Side-chain swaps in an antibody against trigger factor

The target is the FKBP-type PPIase domain of trigger factor from Chlorobium phaeobacteroides: TDTVIGDVEKLDAAGEPEEGGKTENHHFNLEYLPEDNPFRISLEGAKAGETVNVATTQKDPNTPVVSYRITVKEVKRLELP

The starting antibody Fv, numbered sequentially along its heavy (H:) and light (L:) chains, is: VH: QVQLQESGPGLVKPSETLSLTCTVSGFSDTLQTIHWVRQAPGKGLEWLGVILKSGKTYYNTPFTSRLTISVDTSKNQFSLKLSSVTAADTAVYYCAREKDLSLDHWGQGTLVTVSS VL: EIVLTQSPDFQSVTPKEKVTITCRASQSVFDNLHWYQQKPDQSPKLLIKHASVLASGIPSRFSGSGSGTDFTLTINSLEAEDAATYYCQQSFEMPFTFGQGTKLEIK

Here is the predicted structure of the unmutated complex.
């Protein structure tokens, strides 16, 4: 099961990073994310150096979807020989 | 309209297994994602675990060795079993339906007292 | 495990006043933060989902705001029936967790 470490930027409506919306080195432990979590879906199989865009699931037709940009810095895999 | 009803014995002896059923109605054949939450008297809400529509289960860490959540899809019945109970397991137990990651319908709750 | 810390634990309030309850997450839960109301001897009831979306049937005096780690539930003009305990809950990662609760009482 993978742990993805990356920088997360919240995006405004124009698709640009919001001021103060960056979190550096966020740890995503994919096995702990619900299977339908957009972050899990988008980060499964990601590689270091990739940029991944994640949009929240629209829960209400009148509520805007929030988008994030994740720059993947490290992927740790627990694989046995 | 979704309705959830918990049922089971109100008194369980220490070291025995607490066994509860949640009957879900208001759907014909649609599977549901069901969470179990408990609340000790005068205390806050404690998440126990979930069974997904796929049948996969997740349990809160303190309960991984004692808790089993299952479903009988032919009856729309969800079960919770908690083994080796102590007085600390005395609580009101709720089942709750998840829609879009929030718990939008809750049963009325059933009090289980662990006492000799 | 993501810890949710609510503030205050308890508040005694006068009807018609504005009430603010906060929830702080130990790490970002993005918008996966929900609020529940529990009146004495009743089941919890969903108030706010996804930080800011009012659940069906909930009066407009309730609102939610925030994202990431800092969230706020606001009751804009308190009614007597709002005396209850309020919980935040995150659904970003397993295990789901609840805040410790905030009890509101009427003066």
């Amino acid at each position: 099961t993978d742990t993805v470490i990356g920088d997360v930027e919240k995006l405004d409506a124009a698709g640009e990073p919001e001021e103060g919306g960056k979190t550096e080195n966020h740890h995503f432990n994919l096995e702990y994310l619900p299977e339908d979590n957009p972050f899990r879906i988008s980060l499964e199989g990601a590689k270091a150096g990739e940029t991944v865009n994640v949009a929240t699931t629209q829960k209400d037709p009148n509520t805007p979807v929030v988008s994030y940009r994740i720059t993947v810095k490290e992927v740790k895999r627990l694989e046995l020989p | 309209q979704v309705q959830l009803q918990e049922s089971g014995p109100g008194l369980v002896k220490p070291s025995e297994t607490l066994s509860l059923t949640c009957t879900v109605s208001g759907f014909s054949d649609t599977l549901q994602t069901i969470h179990w939450v408990r609340q000790a008297p005068g205390k806050g809400l404690e998440w126990l675990g979930v069974i997904l529509k796929s049948g996969k289960t997740y349990y809160n860490t303190p309960f991984t060795s004692r808790l089993t959540i299952s479903v009988d899809t032919s009856k729309n019945q969800f079960s919770l079993k908690l083994s080796s109970v102590t007085a600390a397991d005395t609580a009101v137990y709720y089942c709750a339906r998840e829609k879009d990651l929030s718990l939008d319908h809750w049963g009325q709750g059933t009090l289980v007292t662990v006492s000799s | 495990e993501i810890v949710l810390t609510q503030s205050p634990d308890f508040q005694s309030v006068t009807p018609k006043e504005k009430v603010t309850i906060t929830c702080r997450a130990s790490q970002s839960v993005f918008d996966n933060l929900h609020w529940y109301q529990q009146k004495p001897d009743q089941s919890p009831k969903l108030l706010i989902k996804h930080a800011s979306v009012l659940a069906s049937g909930i009066p407009s005096r309730f609102s939610g705001s925030g994202s990431g780690t800092d969230f706020t539930l606001t009751i804009n003009s308190l009614e007597a029936e709002d005396a209850a305990t309020y919980y935040c809950q995150q659904s970003f990662e397993m295990p789901f967790t609840f805040g410790q609760g905030t009890k509101l009482e009427i003066k």

All structures and binding outcomes here are computed predictions, and none has been measured in the lab.

1. Is the L:S28T + L:F96W variant a stronger binder than the starting design, our template? Prediction: No, weaker. In the template, L:S28 grazes the target's H26 (target residues carry no prefix), and L:F96 rests against P34. The variant has no reliable bound position. Both swaps add bulk, so crowding is plausible, but neither can be singled out.

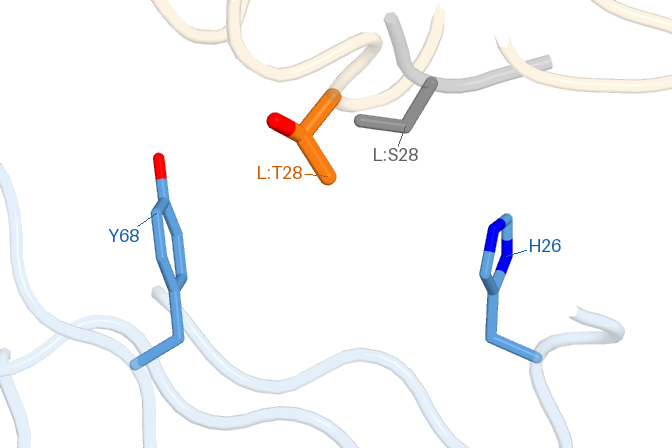
L:S28T near target H26 and Y68, with the old side chain in gray, the new one in orange and target residues in blue. These views use one predicted model apiece and draw its polar contacts as dashes; the text follows the consensus of the predictions, so the two can differ.

2. Is binding preserved, improved, or reduced following L:F92T? Prediction: Reduced. L:F92, in CDR-L3, nestles against F28, L33 and F39 while its backbone hydrogen-bonds to N37. With threonine, the antibody's placement becomes uncertain. The backbone bond remains chemically possible, so the likely cost is losing a large ring from a hydrophobic patch.

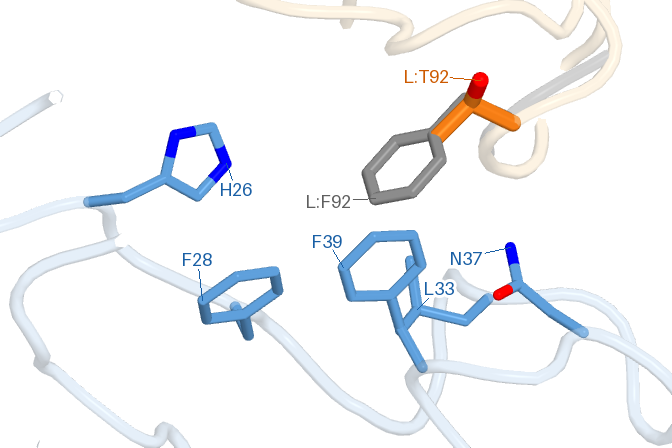
L:F92T overlaid on the template's pose, with target H26, F28, L33, N37 and F39.

3. With H:L101K, would the antibody hold the target more firmly? Prediction: No, less firmly. H:L101, in CDR-H3, lies against P34, and no dependable complex emerges with lysine. Proline offers a nonpolar ring, which probably suits leucine better than a side chain whose charged tip needs water or a partner.

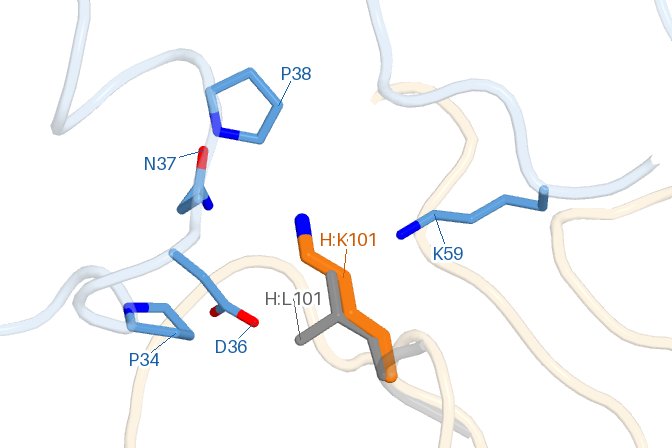
H:L101K overlaid on the template's pose, with target P34, D36, N37, P38 and K59.

4. Does H:K99D loosen the antibody's hold? Prediction: Yes, the hold is reduced. H:K99 has no lasting contact with the target, yet reversing its charge leaves the binding geometry unresolved. The contacts don't explain this, though an effect on the shape of CDR-H3 is possible.

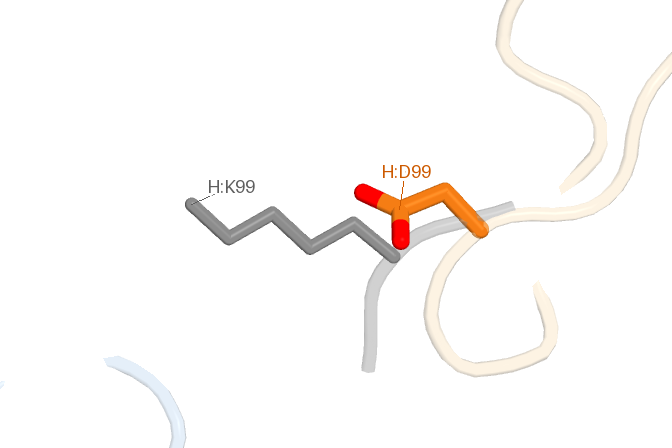
H:K99D, with no target residue close enough to draw.

5. Is the H:G55L variant a stronger binder than the template? Prediction: No, about equivalent. Neither glycine nor leucine engages the target steadily from this CDR-H2 position, so the added hydrophobic surface seems to have nothing to cover. The template keeps its glycine.

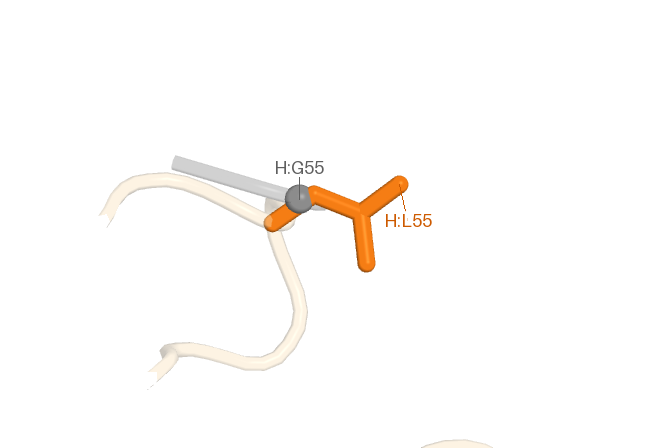
H:G55L, with no target residue within drawing range.

6. Is binding preserved, improved, or reduced following L:M94Y? Prediction: Greatly improved. At this CDR-L3 position, methionine and tyrosine both sit against Y32 and P34 and form a backbone-to-backbone hydrogen bond with Y32. Nearby, L:F92 gains packing against N37.

Since L:94 keeps the same partners, the gain may come from a better fit: a flat, rigid ring can offer proline and another aromatic a broader face than flexible methionine does. This variant becomes the template.

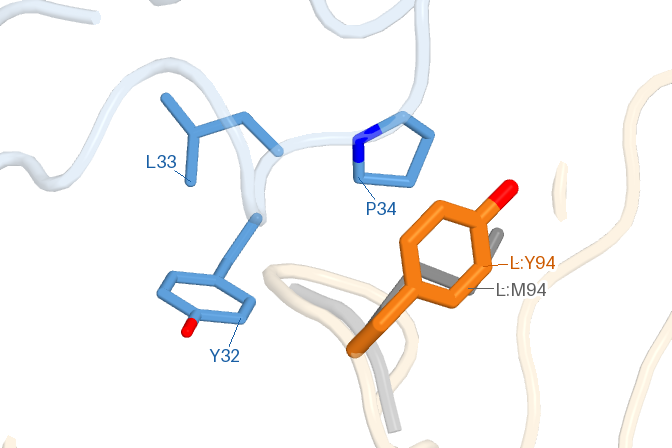
L:M94Y beside target Y32, L33 and P34.

7. Would L:V53D + L:E93M make the antibody hold on more firmly? Prediction: No, less firmly. L:V53, in CDR-L2, touches K59, D60 and T63. Aspartate keeps the T63 contact and adds a hydrogen bond to it, but gives up the other packing and puts a negative charge near D60.

Meanwhile, L:M93 settles against Y32, where glutamate only skimmed Y32, L33 and P34. Repulsion from D60 may outweigh the new contacts, although the paired swaps leave the cause open.

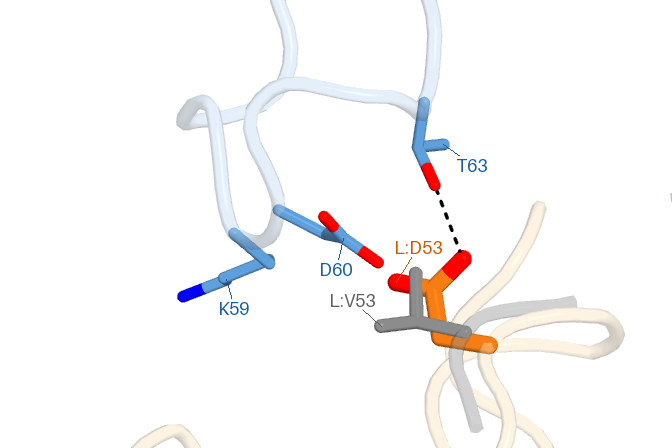
L:V53D beside target K59, D60 and T63.

8. Does H:L52R + L:F30L weaken the hold on the target? Prediction: Yes, severely. H:L52, in CDR-H2, only brushes E35, whereas L:F30, in CDR-L1, sits among V8, H26, F28, F39 and Y68. Arginine could in principle pair with E35, but the variant yields no trustworthy arrangement to show it. This result alone cannot divide the loss between the swaps.

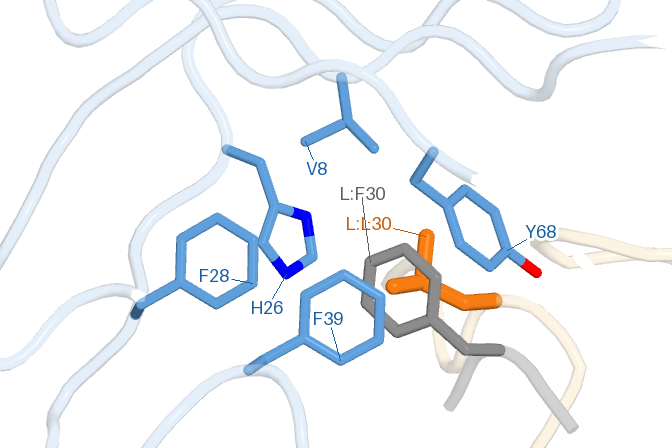
L:F30L among target V8, H26, F28, F39 and Y68.

9. Is the variant with L:F30L alone a stronger binder than the template? Prediction: No, far weaker. The complex is again poorly defined, so this swap is enough to do the damage without H:L52R. Leucine is hydrophobic too, but the ring-rich patch around L:F30 appears to need the reach and flat face of phenylalanine.

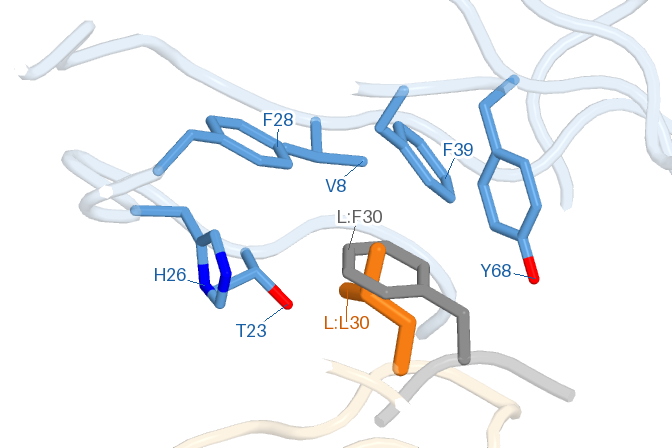
L:F30L with target V8, T23, H26, F28, F39 and Y68.

10. Is binding preserved, improved, or reduced following L:V53Y + L:F92T? Prediction: Sharply reduced. Tyrosine replaces a compact valine beside K59, D60 and T63, while threonine removes the ring that meets F28, L33, N37 and F39. The variant cannot be placed with confidence. L:F92T was already harmful alone, and a new ring at L:53 does not rescue it.

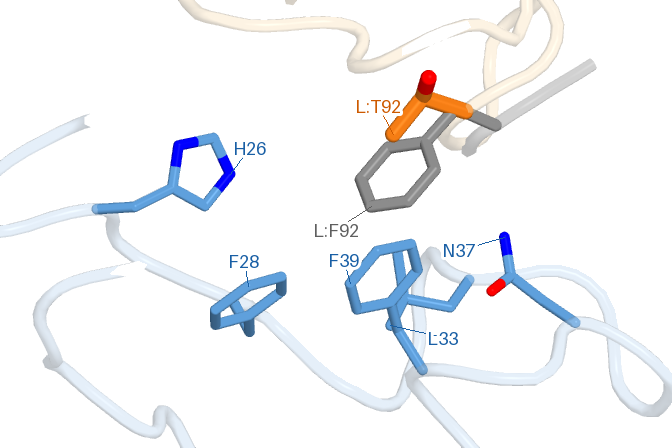
L:F92T with target H26, F28, L33, N37 and F39.

11. With H:L52A + L:F96L, would the antibody hold the target more firmly? Prediction: Yes, more firmly. Alanine at H:52 brushes E35 much as leucine did, and L:96 gives up its steady contact with P34. L:H50 also loses its packing against K59.

The gains lie elsewhere: H:S54 and H:Y58 now hydrogen-bond to E35, and H:L101 reaches N37. Smaller side chains may let the heavy chain settle closer to this target loop, though the credit belongs to the pair. Both swaps join L:M94Y in the template.

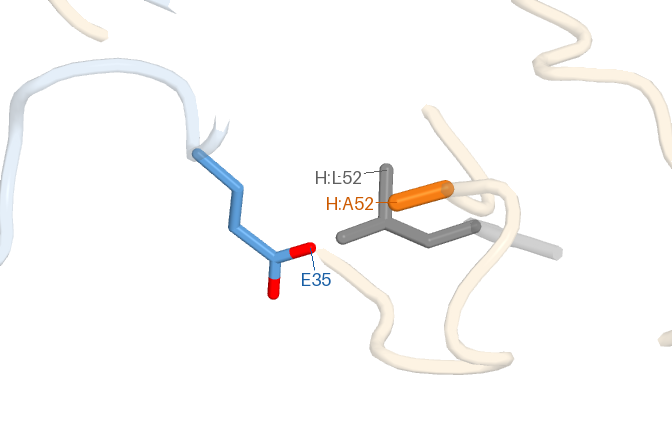
H:L52A beside target E35.

12. Does H:E98D + L:F30R reduce how well the antibody holds on? Prediction: Yes, by a wide margin. H:E98, in CDR-H3, sits near the like-charged D36, and aspartate shortens the side chain without removing the charge. L:F30R brings a positive charge to a largely nonpolar patch. No convincing complex results. The earlier loss with L:F30L makes the arginine the likelier culprit, but it is not tested alone.

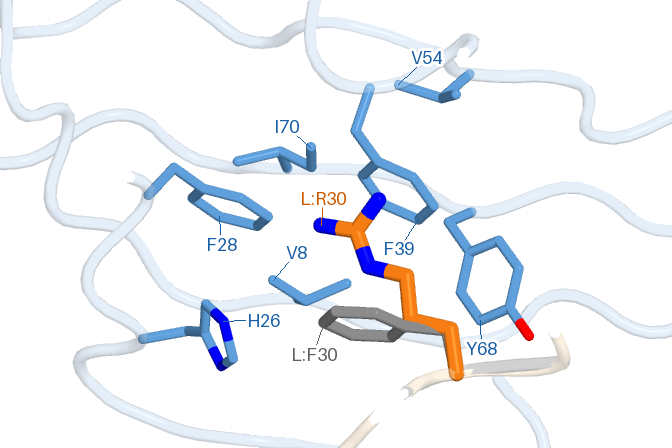
L:F30R overlaid on the template's pose, with target residues including V8, H26, F28, F39 and Y68.

13. Is the H:Y58L + L:D31G variant a stronger binder than the template? Prediction: No, much weaker. H:Y58 hydrogen-bonds to E35, and L:D31, in CDR-L1, both touches and hydrogen-bonds to T56. Neither replacement has a side chain able to form such bonds. That may be why the variant finds no clear seat on the target, although each swap's share is unknown.

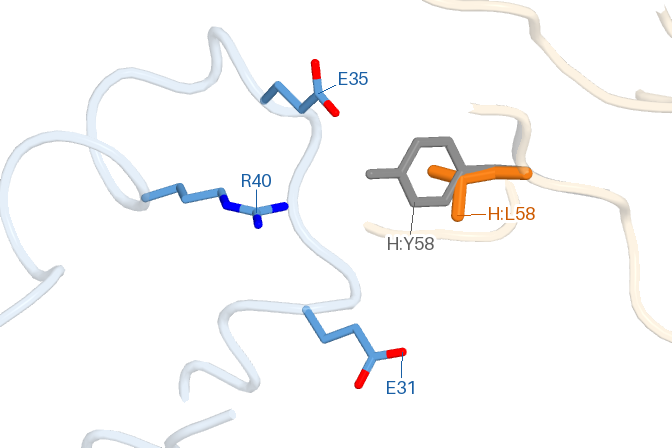
H:Y58L overlaid on the template's pose, with target E31, E35 and R40.

14. Is binding preserved, improved, or reduced following L:Y94R? Prediction: Greatly reduced. Arginine keeps the backbone bond to Y32 and the contact with P34, and even forms a salt bridge with E35. However, it loses the packing against Y32 and lies near the positive R40.

Elsewhere, H:Y58 gains packing against E35, but H:S54 loses its hydrogen bond to that residue, and H:L101 slips off D36 and N37. The salt bridge apparently cannot repay the lost ring and the disturbed neighbors.

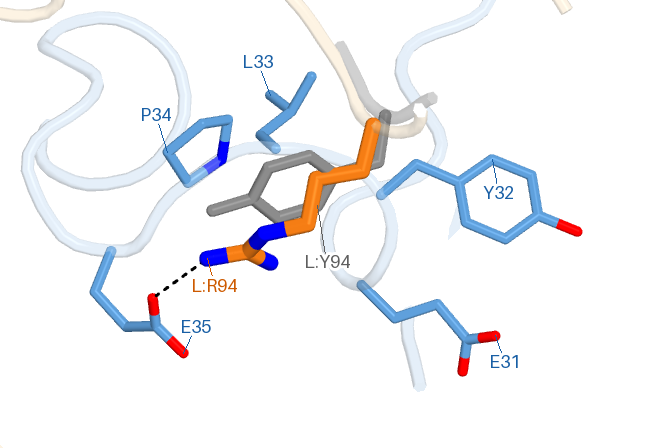
L:Y94R with target E31, Y32, L33, P34 and E35.

15. Would the antibody hold on more firmly with L:V53E? Prediction: No, far less firmly. In the current template, valine leans on T63, and with glutamate the bound position is uncertain. Repulsion from nearby D60 is a reasonable guess, consistent with the earlier variant carrying aspartate here.

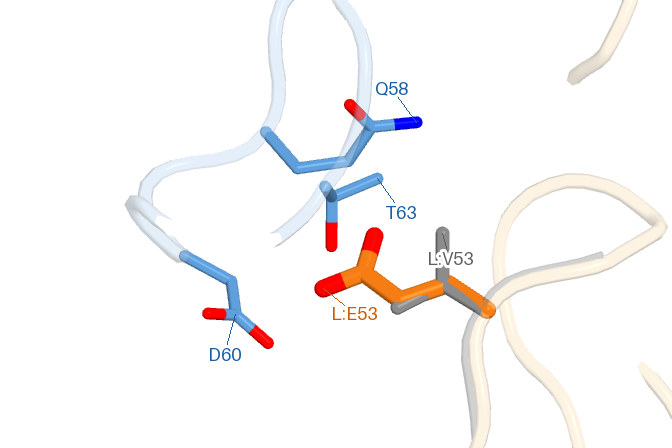
L:V53E overlaid on the template's pose, with target Q58, D60 and T63.

16. Does L:V53R + L:Y94I loosen the hold on the target? Prediction: Yes, drastically. A long, charged arginine replaces the valine against T63, and a branched isoleucine replaces the ring against Y32 and P34. No reliable structure shows where they end up. Either swap could be responsible, as both give up the shape of a side chain that fits the target.

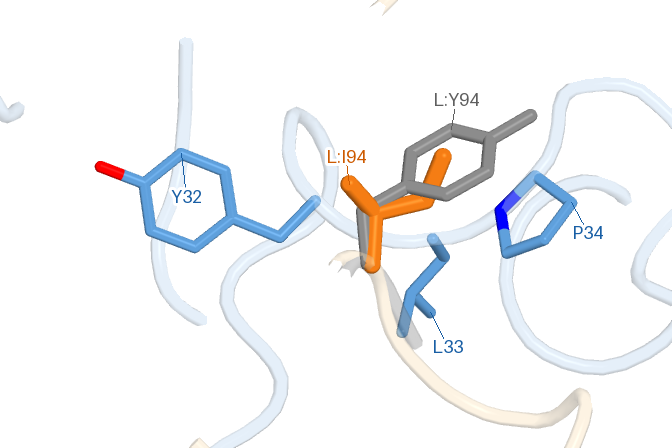
L:Y94I overlaid on the template's pose, with target Y32, L33 and P34.

The best design carries H:L52A + L:M94Y + L:F96L. It is predicted to bind far better than the start, with moderate confidence in the modelled interface.

Its sequence is: VH: QVQLQESGPGLVKPSETLSLTCTVSGFSDTLQTIHWVRQAPGKGLEWLGVIAKSGKTYYNTPFTSRLTISVDTSKNQFSLKLSSVTAADTAVYYCAREKDLSLDHWGQGTLVTVSS VL: EIVLTQSPDFQSVTPKEKVTITCRASQSVFDNLHWYQQKPDQSPKLLIKHASVLASGIPSRFSGSGSGTDFTLTINSLEAEDAATYYCQQSFEYPLTFGQGTKLEIK

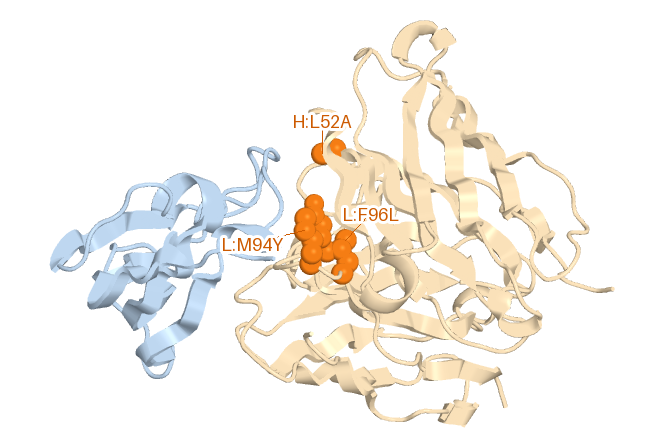
The final complex, with the target in pale blue, the antibody in pale orange and side chains that differ from the start as orange spheres.

So what does this target want? The predictions favor aromatic side chains on the light chain: phenylalanines at L:30 and L:92 against the patch around F28 and F39, and tyrosine at L:94 against Y32 and P34. They also favor nonpolar side chains at H:L101, beside P34, and L:V53, beside T63.

Paired swaps give less direct support for keeping the hydrogen bonds from H:S54 and H:Y58 to E35 and from L:D31 to T56, and for using smaller side chains at H:52 and L:96 together.

The predictions argue against trading the rings at L:30, L:92 or L:94 for smaller or charged side chains, placing an acid at L:53 or lysine at H:101, and reversing the charge of H:K99.